# Antibody Fv substitutions against a Clostridium Mrr-like N-terminal domain

The target is the restriction system protein Mrr-like N-terminal domain-containing protein from a Clostridium species.

Target sequence (residues cited without a prefix): MTISSSDIKKIINAYMPRQKWVSITDIQSLVKTHYSLSKEDEMPHTNTRPNNYPLWKHRIQGVLSNLKANGVIQHDIENNEYFLI

Starting Fv (heavy chain H:, light chain L:, each numbered sequentially): VH: QVQLVQSGAEVKKPGSSVKVSCKASGGTFSDYALSWVRQAPGQGLEWMGGIAQIFDITNYAQKFQGRVTITADESTSTAYMELSSLRSEDTAVYYCARRGDDDYDDYGDYDSGLGIWGQGTTVTVSS VL: QSALTQPASVSASPGQSITISCTGTSSDSRRFNYVSWYQQHPGKAPKLLIFDVSKRPSGVSHRFSGSKSGNTASLTISGLQAEDEADYYCASFPPGMIWVFGTGTKVTVL

Predicted structure:
């Protein structure tokens, strides 16, 4: 069983600080704190960049991209930080 | 194909309120933020505010703060915009809009921008 | 943050290319990556032409292209056609989130 996009959305909604810039590594830490990742979650996803990027991190990127497209979150590309409104 | 269908034209007196509906057909309503944009005759587009139910976020342009209320009802896939204390300057076409549906790829690179628009609702405020 | 500045009007003959500018106030041009462009014919709802500065939605002609430099985004219409006569708006997310539309540009095809 692997972490779902829905699980990640719930964790971000509940625990990510709003109105603050939050690094990608801090978002990843929030997910690890609130979800017990499986061995399958840690396996590389074949379509990710870089090739050894684990499935759970790939799914975080997908969720953040979806939230950005809906105008809920902004991405500072240079610092790789996110701002949840 | 998702469509946004808005309620019909309204004629209102100054000082009253108007509530415009925007019903989404197809798709998962709560997964998409919805914006309200108006356009007075001969004028440009003006963002009024938006709602993102997924994170219980409602945001308003400063110009409309205190007069506009945006809500949504997931059970009917319908969003609402209510504008109070109407004035003649509020005569406009009111649009709802959201991002387009896309299946860009499994990397989660989604189309942004307001790709799907309702047909518009004309609100006329006259004495 | 104030409205994005666009020229009020631009005109050209069929077959020519035009460029419409969209300028925001900015000390942080990197966050200006969320610019989109809309075409609006009289009496119709706006139509999305360009998102994320330069990407086209499915079904939009390759004659429309977008770019940016610093805090200025540009829409280019090549091979101008009669149906391109319309109003054009840019829009962006400035830092601190709020959709901001440009002032609009009327394109006239001579």
């Amino acid at each position: 069983m692997t972490i779902s996009s829905s699980d990640i959305k719930k964790i971000i909604n509940a625990y990510m600080p709003r109105q603050k810039w939050v690094s990608i590594t801090d978002i990843q830490s929030l997910v690890k704190t609130h979800y017990s990742l499986s061995k399958e979650d840690e396996m590389p996803h074949t379509n990710t960049r870089p090739n050894n990027y684990p499935l759970w991190k790939h799914r975080i990127q997908g969720v953040l991209s979806n939230l950005k497209a809906n105008g809920v979150i902004q991405h500072d590309i240079e610092n790789n930080e996110y701002f949840l409104i | 194909q998702v469509q946004l269908v808005q309620s019909g034209a309204e004629v209102k007196k100054p000082g009253s309120s108007v509530k415009v509906s925007c019903k989404a057909s197809g798709g998962t309503f709560s997964d998409y933020a919805l914006s309200w944009v108006r356009q007075a005759p001969g004028q440009g587009l003006e963002w009024m505010g938006g709602i993102a139910q997924i994170f219980d976020i409602t945001n308003y342009a400063q110009k409309f703060q205190g007069r506009v209320t945006i809500t949504a009802d997931e059970s009917t896939s319908t969003a609402y915009m209510e504008l109070s204390s109407l004035r003649s300057e509020d005569t406009a076409v009111y649009y709802c809009a959201r991002r387009g549906d896309d299946d860009y790829d499994d990397y989660g690179d989604y189309d942004s921008g307001l790709g799907i628009w309702g047909q518009g609702t004309t609100v006329t405020v006259s004495s | 943050q104030s409205a994005l500045t666009q020229p009020a009007s631009v005109s050209a003959s069929p077959g020519q290319s035009i460029t419409i500018s969209c300028t925001g106030t900015s000390s942080d041009s990197r966050r200006f990556n969320y610019v989109s462009w809309y075409q609006q014919h009289p009496g119709k709802a706006p139509k999305l032409l360009i998102f994320d500065v330069s990407k086209r939605p499915s079904g939009v002609s390759h004659r429309f292209s977008g770019s940016k430099s610093g805090n200025t985004a540009s829409l280019t219409i090549s091979g101008l056609q009669a149906e391109d006569e319309a109003d054009y708006y840019c829009a962006s997310f400035p830092p601190g989130m709020i959709w901001v539309f440009g002032t609009g540009t009327k394109v006239t095809v001579l």

All structures and binding effects are plausible estimates from structure prediction, not measurements.

## Trial 1: H:Y32N and H:F55L

H:Y32 in CDR-H1 grazes N70, while H:F55 in CDR-H2 rests against I12, N13, L67, V72 and L84. The pair is predicted to impair binding. No reliable complex emerges, perhaps because leucine covers less of this mostly hydrophobic patch.

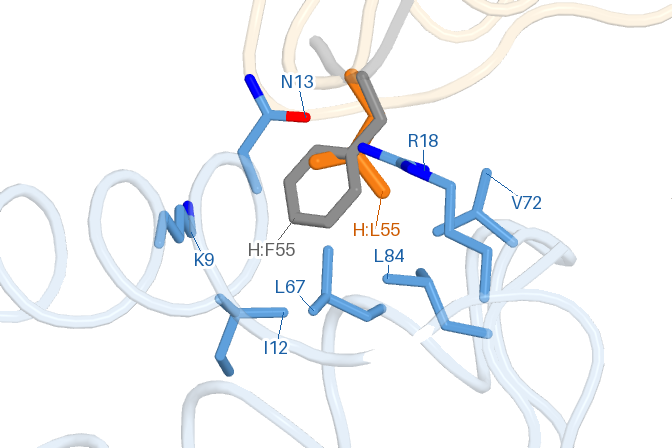
H:F55L near I12, L67 and V72, with the old side chain gray, the new one orange and target residues blue. The close-ups each come from a single predicted structure, whose polar contacts are dashed; some don't hold up in repeat predictions, and the text doesn't count them.

## Trial 2: H:F55S and H:Y107S

H:F55 covers the hydrophobic patch, and H:Y107 in CDR-H3 brushes H58 and G62. Predicted affinity is much lower. The binding mode is again uncertain; a small, polar serine probably cannot replace the phenyl ring.

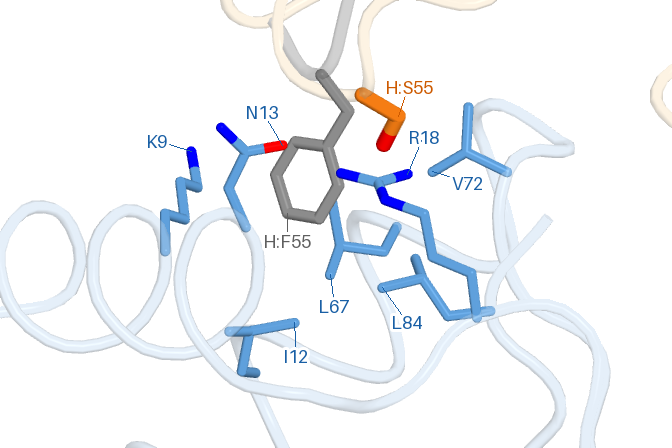
H:F55S near I12, L67, V72 and L84.

## Trial 3: H:A33F and H:Y107E

H:A33 in CDR-H1 contacts N70 and forms a backbone hydrogen bond with it; H:Y107 is peripheral. The substitutions are predicted to be tolerated, without a gain, and are not kept. H:F33 retains a backbone bond to N70 and reaches G71, while H:E107 has no lasting contact. Gains at R18 and A69 may offset packing lost elsewhere.

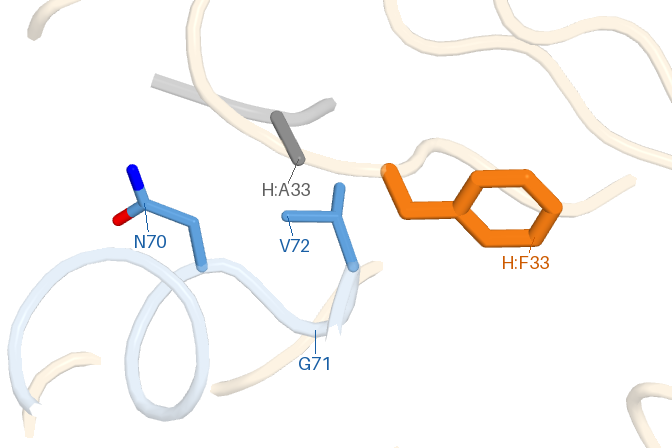
H:A33F beside N70, G71 and V72.

## Trial 4: H:Y32N and H:G100P

H:Y32 only skims N70, and H:G100 in CDR-H3 has no persistent target contact. The modelled interaction gets much stronger, and this becomes the working design.

The Fv repositions, with H:N32 hydrogen-bonding to both N66 and N70. H:D31 exchanges its backbone bond to N70 for bonds to K9 and N66 and gains a salt bridge with K9, although the L:D52–K68 salt bridge disappears. A compact amide plausibly suits these helical asparagines, and H:P100, still without target contact, may stiffen the loop. Neither effect is isolated, and H:Y32N did not rescue H:F55L in trial 1.

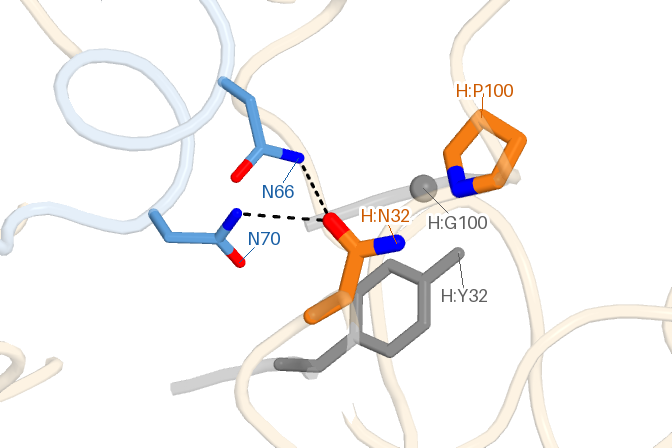
H:Y32N and H:G100P with N66 and N70.

## Trial 5: H:I54F and H:F55L

In CDR-H2, H:I54 contacts K9 and makes a backbone bond to N13, while H:F55 spans K9 and the hydrophobic patch. The variant underperforms the working design in silico. H:F54 moves to L67 and N70, H:L55 retains only N13 and V72, and H:D31 loses its bonds to K9 and N66. Moving the ring one position apparently does not reproduce the fit.

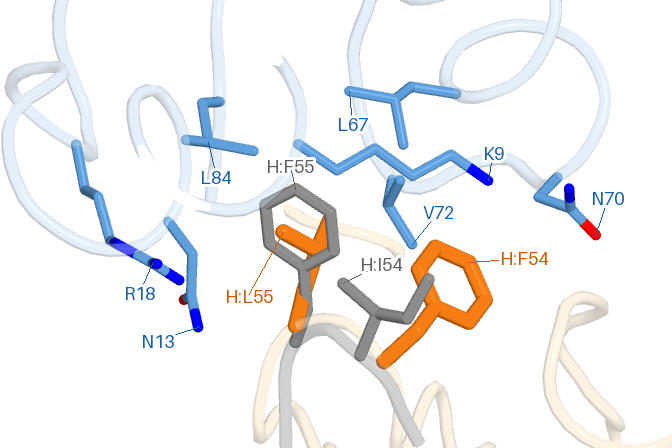
H:I54F and H:F55L near K9, N13, L67 and V72.

## Trial 6: H:Y104T and H:Y107D

H:Y104 in CDR-H3 lies against S5, G62, V63 and N66 and hydrogen-bonds to K9, N66 and, through backbone, H58. H:Y107 now contacts R49 and H58. The pair is predicted to be severely damaging. H:T104 disengages, H:D107 keeps only H58, and the H:D31 salt bridge breaks. Threonine is probably too short to bridge these helical surfaces.

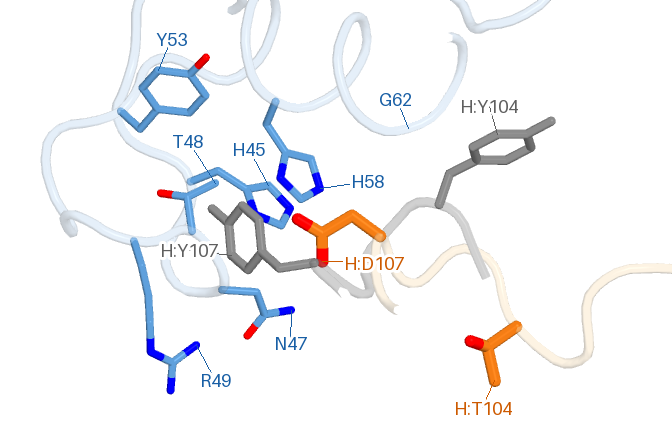
H:Y104T and H:Y107D near R49, H58 and G62.

## Trial 7: H:F55Y and H:Y110V

H:F55 occupies the hydrophobic patch, and H:Y110 in CDR-H3 lies along G62, S65 and N66. Predicted affinity falls sharply. H:Y55 hydrogen-bonds to K9 and N66 but leaves I12, N13 and L84, while H:V110 reaches only S65. The added hydroxyl may draw the ring away from its nonpolar partners, and valine covers less helix.

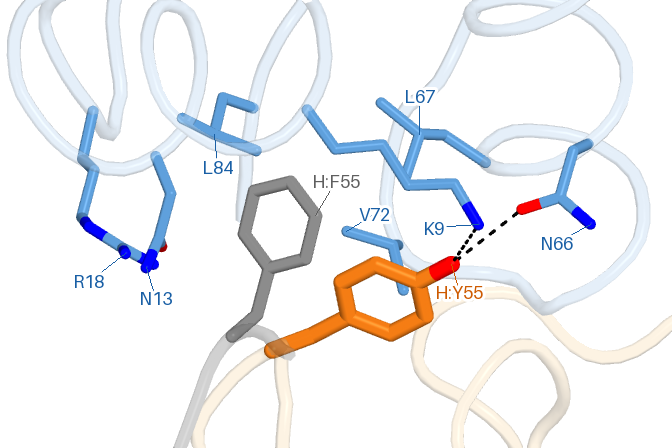
H:F55Y near K9, N66, L67 and V72.

## Trial 8: H:D105S and H:L114R

Within CDR-H3, H:D105 lightly contacts H45, N47 and H58, whereas H:L114 has no regular partner on the target. The modelled interaction gets much weaker. No dependable arrangement is found, and the sparse original contacts do not explain why.

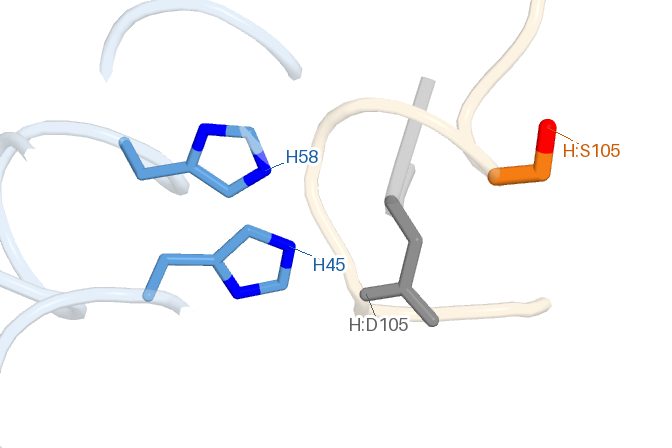
H:D105S beside H45 and H58.

## Trial 9: H:Y104Q and H:D109Y

H:Y104 links S5 and K9 to the helix bearing N66, while H:D109 in CDR-H3 grazes K68. These substitutions are predicted to impair binding substantially. H:Q104 merely brushes S5, H:Y109 finds no stable partner, and the H:D31 salt bridge is lost. As with threonine, polarity alone seems not to replace the tyrosine ring.

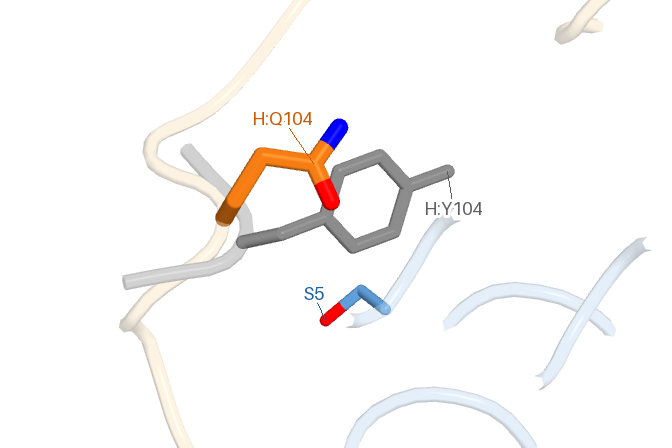
H:Y104Q near S5, with the old binder superposed on the new pose.

## Trial 10: H:N32H and H:Y107S

H:N32 bonds to N66 and N70, and H:Y107 rests on R49 and H58. The variant underperforms by a wide margin in silico. H:H32 only skims N70, H:S107 disengages, and H:D31 loses its backbone bonds. Imidazole may be too bulky for the hydrogen-bond geometry that asparagine achieves.

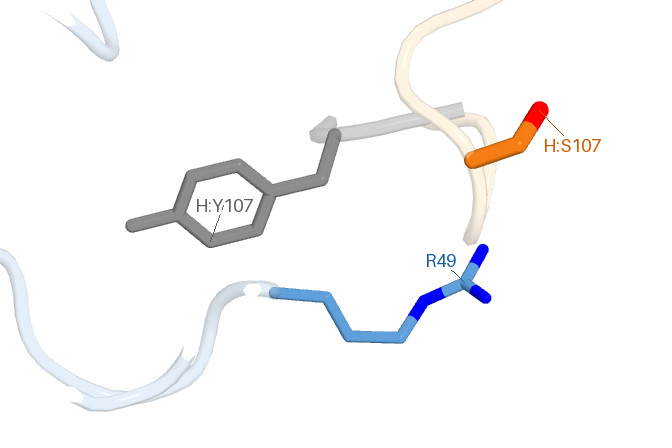
H:Y107S near R49, with the old binder superposed on the new pose.

## Trial 11: H:D102Q and H:Y107F

H:D102 in CDR-H3 hydrogen-bonds to N66; H:Y107 contacts R49 and H58. Predicted affinity is lower. H:Q102 detaches, and H:F107 trades R49 for H45. H:D31 and H:N32 also lose their bonds to N66, suggesting that the interactions around this residue depend on one another.

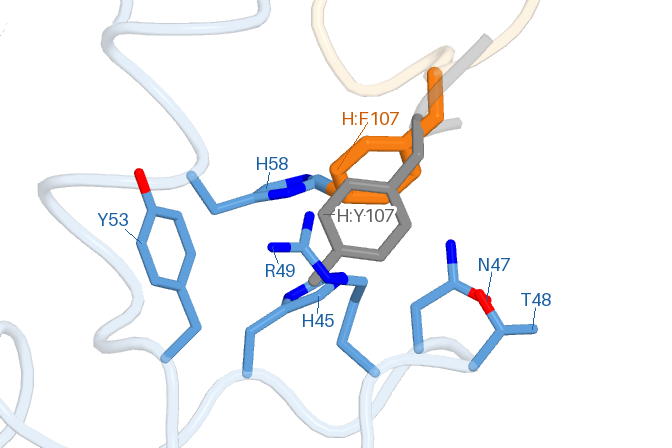
H:Y107F near H45, R49 and H58.

## Trial 12: H:Y107R and L:F93W

H:Y107 sits against R49 and H58, and L:F93 in CDR-L3 against G71. The pair is predicted to be damaging. H:R107 makes no lasting contact, possibly repelled by R49, while L:W93 stays on G71. The Fv shifts, gaining an L:R30–D76 salt bridge but losing the H:D31 bonds to K9 and N66.

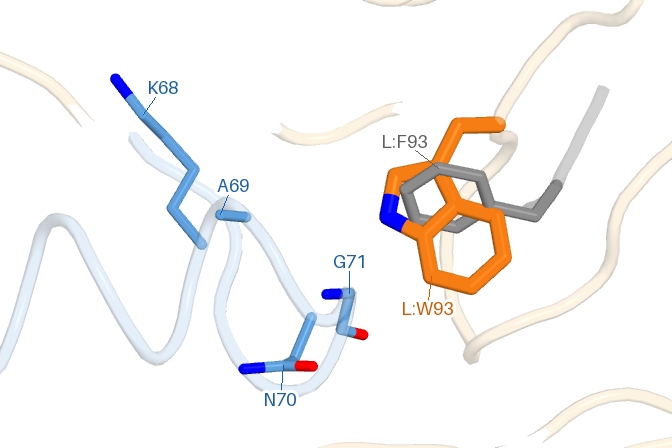
L:F93W beside A69, N70 and G71.

## Trial 13: H:N32Y and H:D111N

H:N32 bridges N66 and N70, while H:D111 in CDR-H3 brushes A69. The modelled interaction weakens. H:Y32 makes only glancing contact with N70, H:N111 stays marginal, and H:D31 returns to N70 as in the starting design. Because H:P100 remains, this suggests a role for H:N32 in trial 4, although H:D111N confounds the comparison.

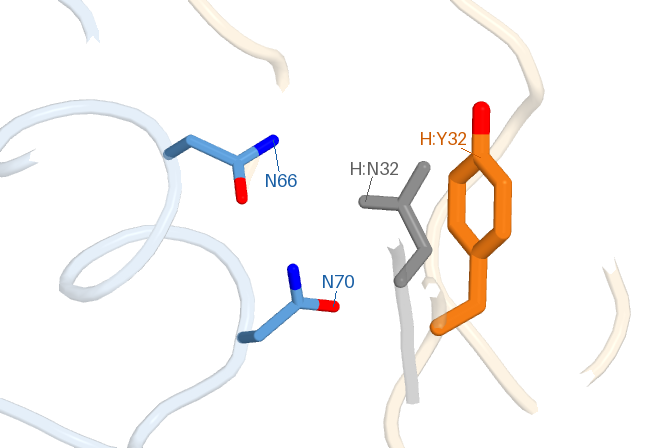
H:N32Y beside N66 and N70.

## Trial 14: H:D31W and L:F93Y

H:D31 in CDR-H1 forms a salt bridge with K9 and backbone bonds to K9 and N66; L:F93 touches G71. Predicted affinity is far lower. H:W31 lies against S6 and K9 with a backbone bond to N70, L:Y93 adds Q74, and H:N32 releases N66. The new packing apparently cannot repay the lost charge pairing and hydrogen bonds.

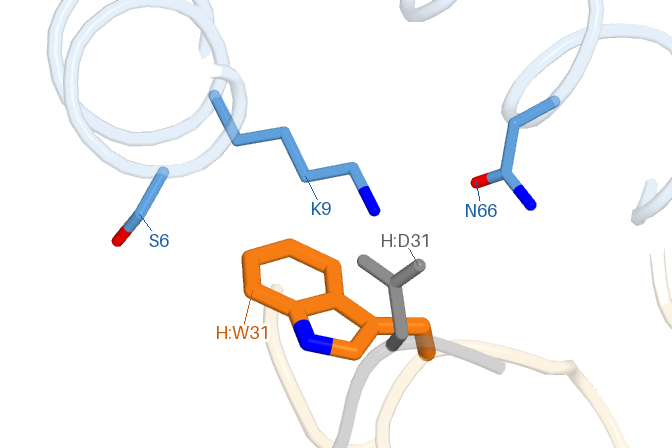
H:D31W near S6, K9 and N66.

## Trial 15: H:R99H and L:Y34K

H:R99 in CDR-H3 contacts A69 and N70, and L:Y34 in CDR-L1 grazes K68. The substitutions are predicted to impair binding severely. H:H99 keeps both partners and L:K34 bonds to the K68 backbone, so local contacts explain little. The cost may lie in bonds lost from H:D31 and H:Y104.

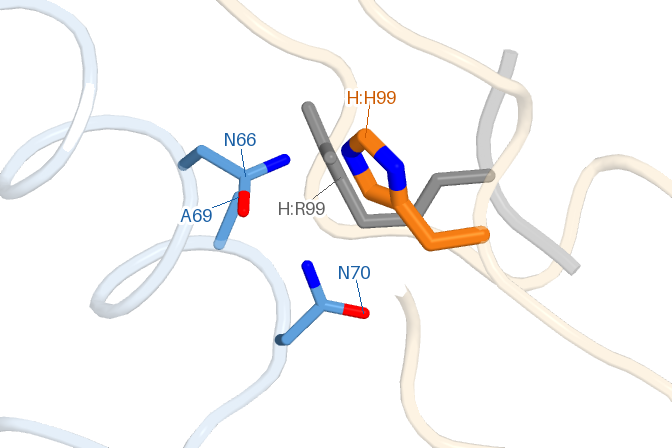
H:R99H near N66, A69 and N70.

## Trial 16: H:D111G and L:F93P

H:D111 lightly touches A69, and L:F93 rests on G71. The pair is predicted to be advantageous and is carried into the working design. H:G111 remains marginal and L:P93 leaves the target, but H:Y110 gains a backbone bond to S65 and L:Y34 a hydrogen bond to K68. The benefit is probably indirect, through loop shape, and cannot be assigned to either substitution.

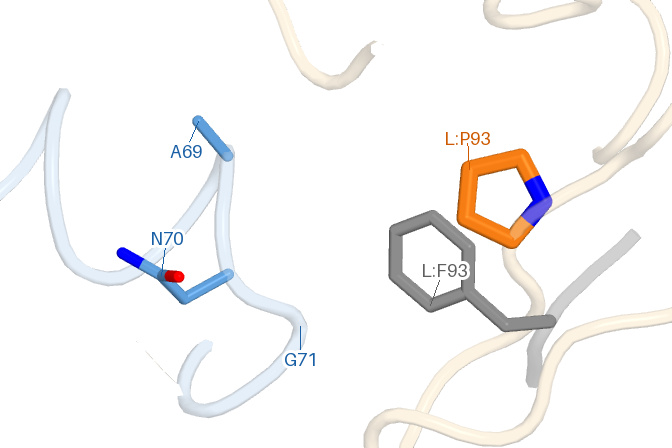
L:F93P near A69, N70 and G71.

## Trial 17: H:D31P and H:F55W

H:D31 engages K9 and N66, and H:F55 contacts I12, N13, L67, V72 and L84. The variant greatly underperforms in silico. Its placement is unresolved; proline removes both the charge and the backbone NH, and tryptophan may be too large for the patch.

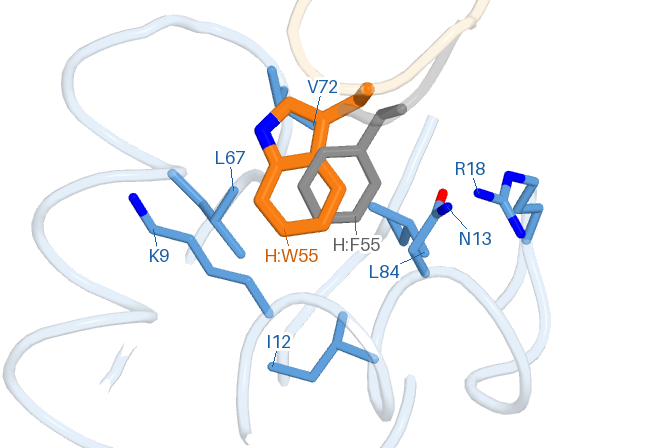
H:F55W near I12, L67, V72 and L84.

## Best design and target preferences

The best design, from trial 16, carries H:Y32N, H:G100P, H:D111G and L:F93P. It has a confidently modelled interface and much higher predicted affinity than the start.

Final sequence: VH: QVQLVQSGAEVKKPGSSVKVSCKASGGTFSDNALSWVRQAPGQGLEWMGGIAQIFDITNYAQKFQGRVTITADESTSTAYMELSSLRSEDTAVYYCARRPDDDYDDYGDYGSGLGIWGQGTTVTVSS VL: QSALTQPASVSASPGQSITISCTGTSSDSRRFNYVSWYQQHPGKAPKLLIFDVSKRPSGVSHRFSGSKSGNTASLTISGLQAEDEADYYCASPPPGMIWVFGTGTKVTVL

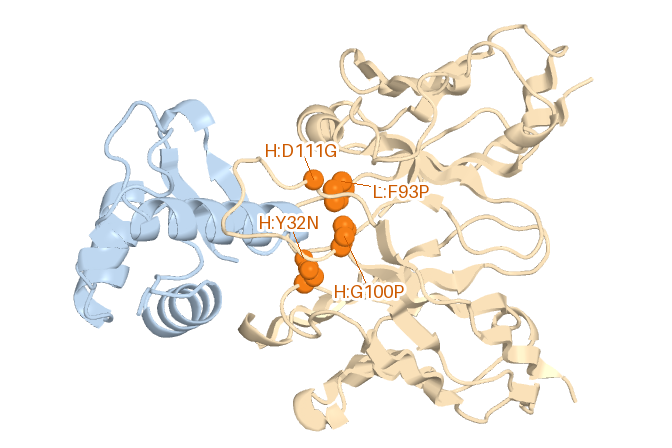
The final complex, with the target pale blue, the binder pale orange and substituted side chains as orange spheres.

Since all substitutions are paired, single-position preferences are inferences. The predictions favor a polar network around K9, N66 and N70, supplied by an acidic H:D31, a compact amide at H:N32 and the short carboxylate of H:D102. Beside it, the patch formed by I12, L67, V72 and L84 appears to suit phenylalanine at H:55; every variant with a smaller, larger or more polar residue there underperforms in silico.

In CDR-H3, the predictions favor tyrosines at H:104 and H:110 against the helix spanning G62 to N66. H:Y107, replaceable in the starting pose, is best retained once it meets R49, and H:D105 forms a salt bridge with R59 in the final model. Proline or glycine may help at H:100, H:111 and L:93, where direct contact is slight or absent. The changes to avoid are bulky rings at H:31 or H:32, small or non-aromatic replacements for the CDR-H3 tyrosines, and new peripheral contacts that cost the bonds to K9 and N66.